# Fitting a helical minibinder to a C-type lectin domain

A loop tyrosine stands out at this site, touched by both the N-terminal loop and the second helix of the starting 64-residue minibinder. The target is a C-type lectin domain-containing protein from Cyprinodontoidei. All structures and binding effects here are computed predictions, and experiments might show something different.

Target sequence: MTAEAVPVPDFNNSADAPACPSGWTRFGSRCFIFYYDHKSWSDAEDFCISVGGNLASIHSYEENSFLSDMVKRATGLHQVTWAGGYDGITHNRWRWSDGSAFKYSHFAPRKPDNYGNAEDCLEINYQGKVNQWNDYYCYYRRPFICAKNL

Starting binder: DMANEPLNPAEEAEIYRLAPRVRARVNEALDEAGLGLSDHDRIRILQEAKAELHEAIVAKRKAQ

Folding the sequences together gives this model.
Amino acid sequence: MTAEAVPVPDFNNSADAPACPSGWTRFGSRCFIFYYDHKSWSDAEDFCISVGGNLASIHSYEENSFLSDMVKRATGLHQVTWAGGYDGITHNRWRWSDGSAFKYSHFAPRKPDNYGNAEDCLEINYQGKVNQWNDYYCYYRRPFICAKNL
Amino acid sequence: DMANEPLNPAEEAEIYRLAPRVRARVNEALDEAGLGLSDHDRIRILQEAKAELHEAIVAKRKAQ
């Protein structure tokens, strides 16, 4: 690319492309960050909101794999980690805290366990397995992933 | 801290029996109060109520 006398931005120039804030990692049109701090689901959501995001919603197998890998890179393990899913308000109605549509799911076999409807919050990497979701008690403290749009 | 203490199987069964009742009673009270709470606020209140139930169950075991 020559810099000769043409002041039109180069659309392939990375300085003109949307970028995630420092410390956040891009996947598709969103930015993600993992926090090792162990927080209850609601405290984690409050924290994500305070940094401009929400607990991460998950919309495809590929996005789930990316998030599972992010956790492993940060901790050395596919550690159970809070994501933004919950169903504690309306019986059997899973929702994302960021308000996006809950259409993709990857619950482990026989999960979510709706018996008694006691476990209301979504964790990934259940039993250390990539792309496996579980419902769990929201007051337990887990590491968590925040997400926000570019 | 007692909310993070593992439950034994009998205590797990007790949580499964009681937690839906706690959820129902809290939601009923919040609906009657008419506070206009967001979903996030309601989840926090439910989470805290269930944590207190867990703590009470663990405390009962430790007192015996």

That tyrosine is target Y139. Binder helix 1 runs past target Y137, A118 and D120, while helix 2 also covers target W41, Y86 and I89. Each round mutates the current lead, initially the starting binder, and is compared with it.

## The tyrosine loop and D120

Round 1 changes I to L at position 15, R to K at position 23 and H to Y at position 54. I15 rests on target Y137, R23 touches target G88 and pairs with D120, and H54 contacts target Y139 and Y140. The variant ranks lower. It has no reliable pose, so the cause remains open.

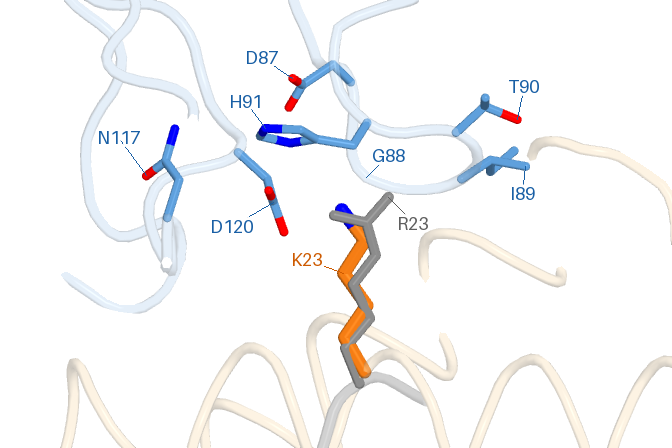
R to K at position 23 near target G88 and D120, with the old side chain gray, the new one orange and target residues blue. The close-ups each come from a single predicted structure, whose polar contacts are dashed; some don't hold up in repeat predictions, and the text doesn't count them.

Round 2 changes I to Y at position 15, beside target Y137. Predicted affinity is higher, and this becomes the current lead. Y15 lies against target A118, Y137 and Y139 and hydrogen bonds to Y139. Its ring and hydroxyl probably outweigh the hydrogen bond that binder E12 loses to target Y137.

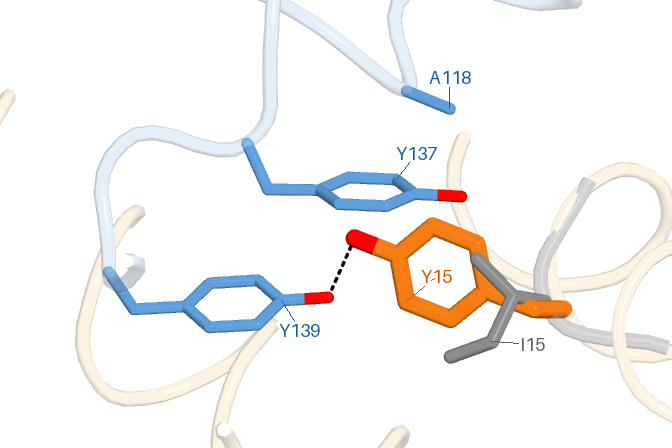
I to Y at position 15, with target A118, Y137 and Y139.

Round 3 combines N to F at position 4, N to V at position 27 and K to I at position 50. N4 hydrogen bonds to the target R141 backbone, and N27 grazes target I89. K50 forms a salt bridge with target D120 and contacts Y139 and the N117 backbone. The set is predicted to weaken binding. No dependable pose emerges, though the new hydrophobic side chains cannot replace those polar bonds.

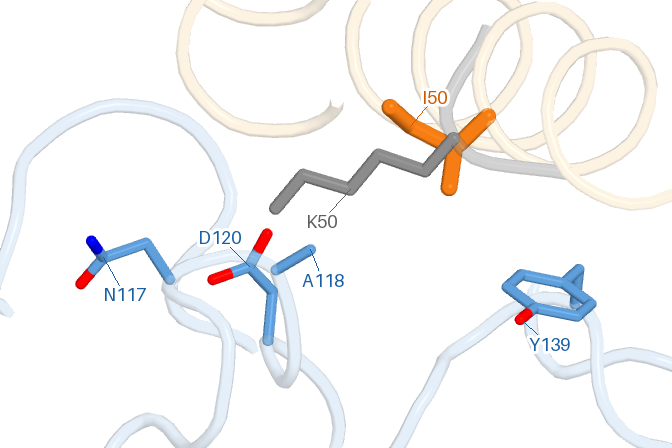
K to I at position 50, with target N117, D120 and Y139.

## The W41 and Y86 patch

Round 4 changes I to M at position 43, which sits against target W41 and Y86. The variant ranks far higher and becomes the current lead. M43 keeps both contacts and adds target G88 and I89, while binder E12 regains its bond to target Y137. Flexible, unbranched methionine probably follows this largely hydrophobic surface better than isoleucine.

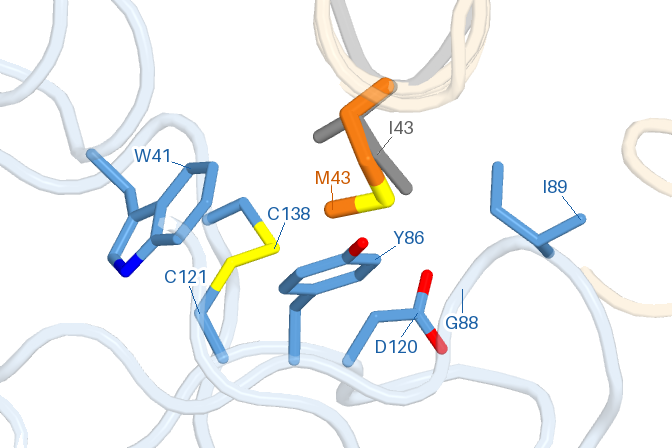
I to M at position 43, with target W41, Y86, G88 and I89.

## The stretch from Y115 to D120

Round 5 changes K to Y at position 50, replacing the lysine that contacts target N117, D120 and Y139. Predicted affinity is far lower. Losing the salt bridge may be costly in this setting, but there is no trustworthy pose to check.

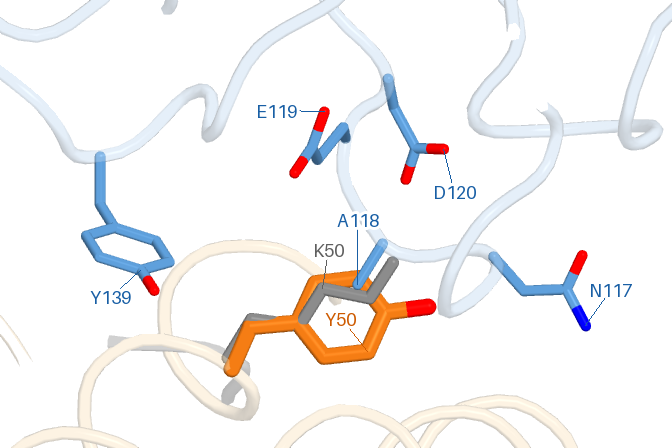
K to Y at position 50, with target N117, D120 and Y139.

Round 6 combines M to E at position 2, Y to H at position 16 and K to Y at position 50. M2 has no lasting contact, Y16 touches target Y115, A118, E119 and Y137, and K50 pairs with target D120. The result is far inferior by the score. H16 hydrogen bonds to target Y137, but Y50 merely rests on target E119. Binder Y15 and D39 also lose hydrogen bonds, which may contribute.

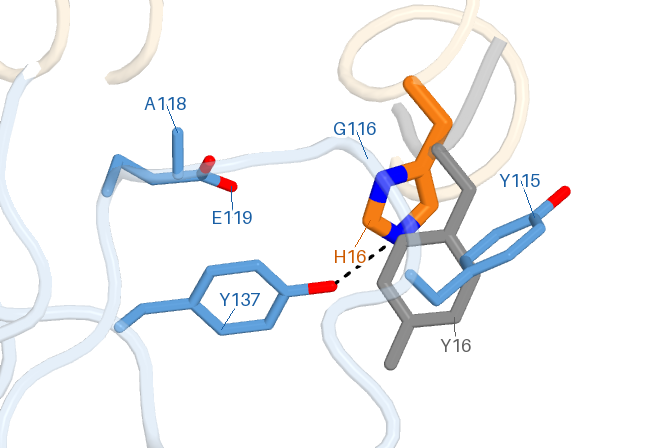
Y to H at position 16, with target Y115, G116, E119 and Y137.

Round 7 combines Y to H at position 16, A to L at position 19 and K to Y at position 50. A19 touches target A118, and Y16 and K50 have the contacts just described. The combination is predicted to strengthen binding, and all three mutations enter the current lead. In a shifted pose, L19 meets target A118, H16 hydrogen bonds to target Y137, and Y50 hydrogen bonds to target D120. Binder L7 and E12 now reach target Y139.

The larger leucine may reseat the binder so that Y50 finds a polar partner. This variant also lacks round 6's mutation at position 2, however, so L19's effect is not isolated.

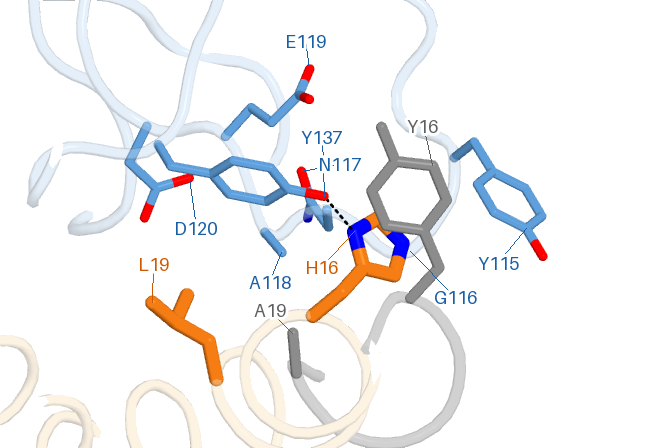
Y to H at position 16 and A to L at position 19, with target G116, A118 and Y137.

## The rim at Y139 and Y140

Round 8 changes N to L at position 4, L to F at position 7 and Y to L at position 15. N4 brushes target S40, D43 and R141, L7 touches target Y139, and Y15 spans target Y137 and Y139. The variant ranks far lower. The binder moves: L4 reaches target Y139 and Y140, F7 only skims them, and L15 keeps just Y137. The loss of binder E12's hydrogen bonds may add to the cost.

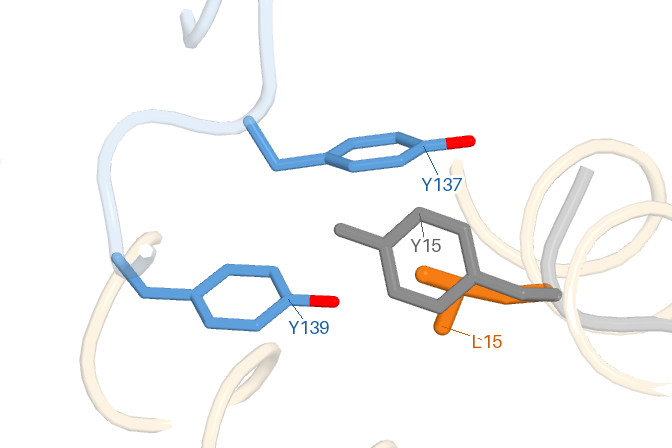
Y to L at position 15 near target Y137 and Y139, with the old binder superposed on the new pose.

## Around G88 and I89

Round 9 changes N to M at position 27, where the amide now hydrogen bonds to the target G88 backbone. Predicted affinity is much lower. M27 rests on target I89, and the pose shifts, separating binder L7 and E12 from target Y139. The backbone bond probably helps hold helix 1 in register.

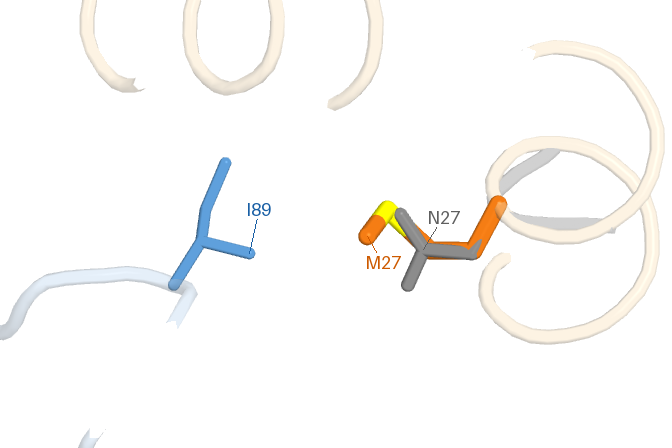
N to M at position 27 near target I89, with the old binder superposed on the new pose.

Round 10 changes R to L at position 23. The arginine touches target G88, hydrogen bonds to the N117 backbone and forms a salt bridge with D120. This is predicted to weaken binding greatly. The pose is uncertain, but leucine's lack of charge and side-chain donors is a likely reason.

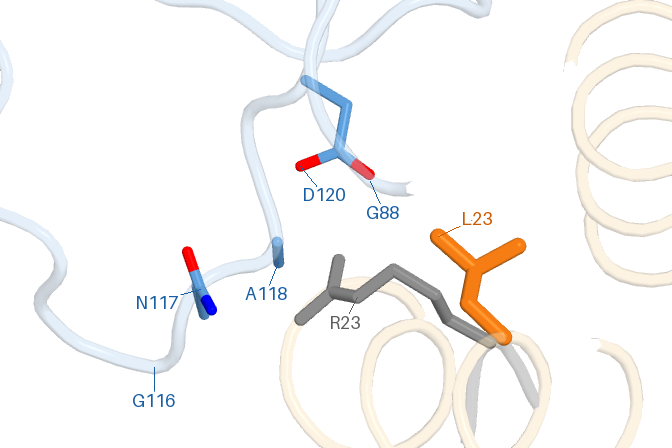
R to L at position 23 near target G88, N117 and D120, with the variant superposed on the earlier pose.

Round 11 changes L to F at position 46, which lies against target G88 and I89. By the score, it is far inferior. F46 only grazes target I89 and E119, and the shifted binder loses contacts made by its L7 and E12. The rigid ring apparently fits less well than leucine.

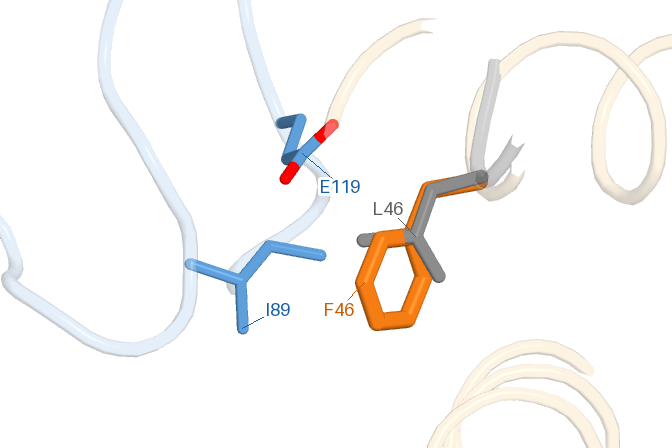
L to F at position 46 near target I89 and E119, with the old binder superposed on the new pose.

## Polar side chains at the tyrosine loop

Round 12 changes E to Y at position 12. The glutamate lies against target Y137 and hydrogen bonds to Y139 and Y140. The variant ranks far lower. No convincing pose is found, but a compact carboxylate plausibly suits these tyrosines better than another ring.

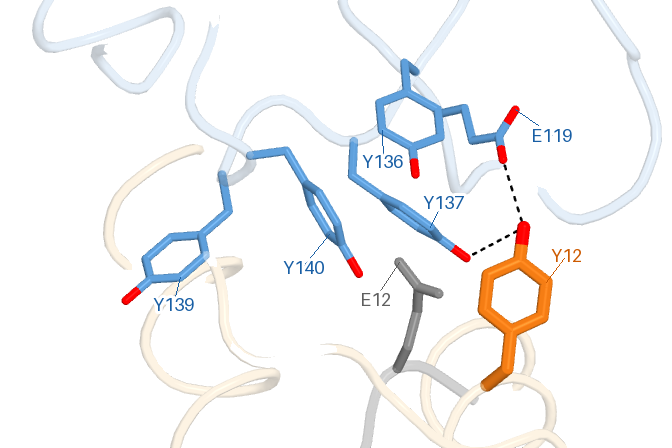
E to Y at position 12, with target Y137, Y139 and Y140.

Round 13 changes H to N at position 54, which leans on target Y139. Predicted affinity is lower. The smaller asparagine hardly reaches that tyrosine, suggesting that the histidine ring supplies useful packing.

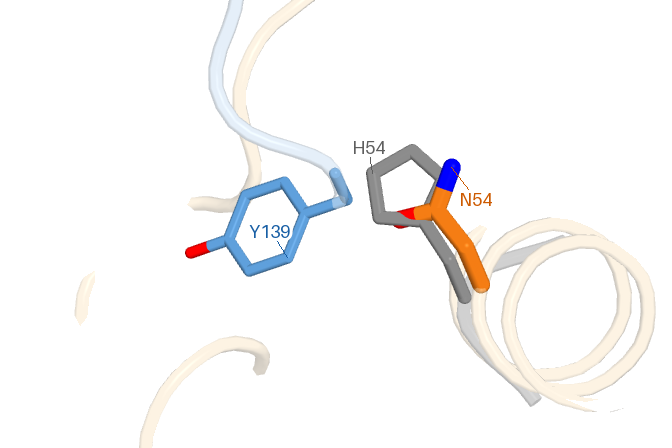
H to N at position 54, with target Y139.

## Across both helices

Round 14 restores three starting residues: Y to I at position 15, H to Y at position 16 and M to I at position 43. Y15 touches target Y137 and Y139, H16 target G116, A118 and Y137, and M43 target W41 and Y86. The set is predicted to weaken binding sharply. In the altered pose, I15 and Y16 make only glancing contacts, and I43 keeps target Y86 but loses W41. Looser packing on both helices is the likely cause.

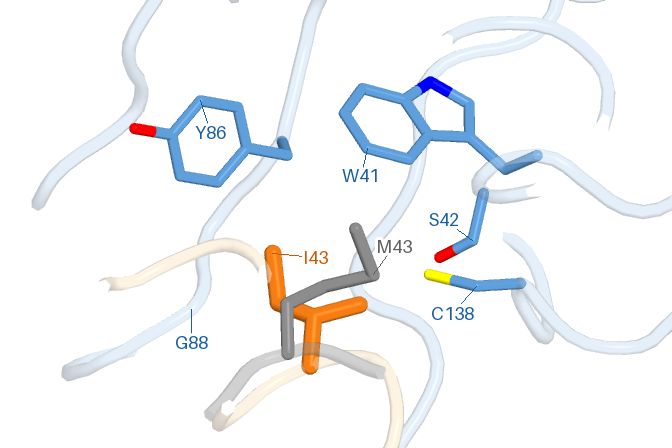
M to I at position 43 near target W41 and Y86, with the old binder superposed on the new pose.

Round 15 changes E to L at position 12, Y to F at position 15 and E to R at position 28. E12 and Y15 engage the target's tyrosine loop, while E28 has no regular partner. The design ranks far lower. The pose shifts, with F15 still on target Y137 and Y139 but neither L12 nor R28 engaged. Losing E12's hydrogen bonds is a plausible cause, consistent with round 12.

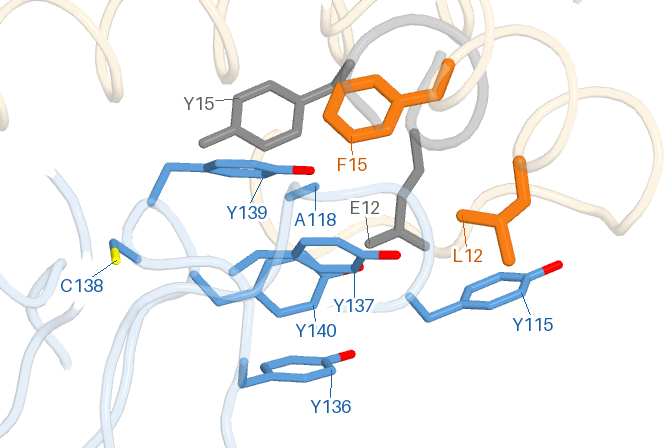
Y to F at position 15 and E to L at position 12, with target Y137, Y139 and Y140.

Round 16 changes L to M at position 46, over target G88 and I89. Predicted affinity is far lower. M46 only brushes G88, and binder E12 and N27 lose hydrogen bonds. Together with round 11, this suggests that leucine's shape matters beyond its hydrophobicity.

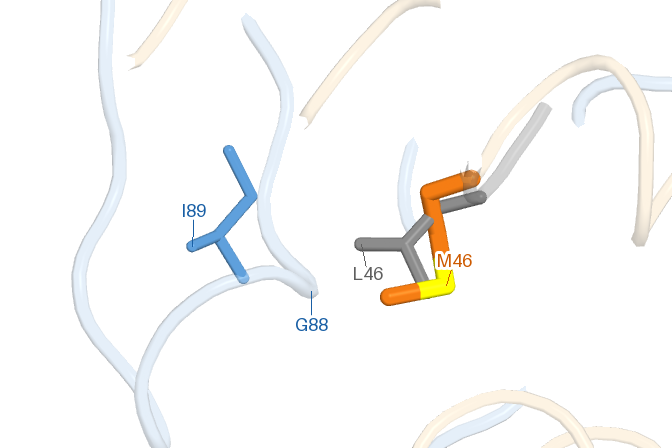
L to M at position 46, with target G88 and I89.

Round 17 changes L to Y at position 7, Y to V at position 15 and H to F at position 40. L7 and Y15 cover target Y139, while H40 hydrogen bonds to target E45 and touches S97. The variant is far inferior by the score. Phenylalanine cannot make that bond, but with no reliable pose and three mutations together, the cause is unresolved.

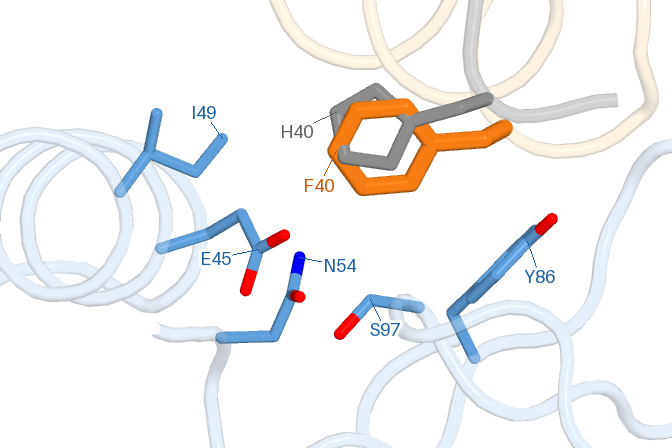
H to F at position 40 near target E45 and S97, with the variant superposed on the earlier pose.

## The whole interface

The best design is the lead from round 7, which ranks far higher than the start and has a confidently predicted interface. Its new residues are Y15, H16, L19, M43 and Y50.

Final binder: DMANEPLNPAEEAEYHRLLPRVRARVNEALDEAGLGLSDHDRMRILQEAYAELHEAIVAKRKAQ

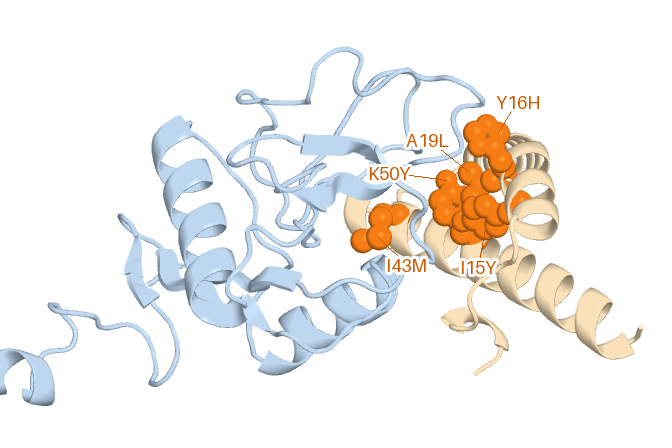
The final complex, with the target pale blue, the binder pale orange and side chains that differ from the start as orange spheres.

At the target's Y137, Y139 and Y140, the predictions favor binder rings at positions 15 and 54, tyrosine and histidine respectively, with a hydrogen-bonding glutamate at 12. Toward target D120 and the nearby loop backbones, they favor polar anchors: arginine at 23 and asparagine at 27. On helix 2 they favor hydrophobic side chains of specific shape, methionine at 43 against target W41 and Y86, and leucine at 46 against target G88 and I89.

Binder H16, L19 and Y50 are favored as a set, whereas Y50 alone is strongly disfavored. The predictions also argue against trading the polar anchors for hydrophobic or aromatic side chains, shrinking the rings that face target Y139, and assuming that one hydrophobic residue can stand in for another.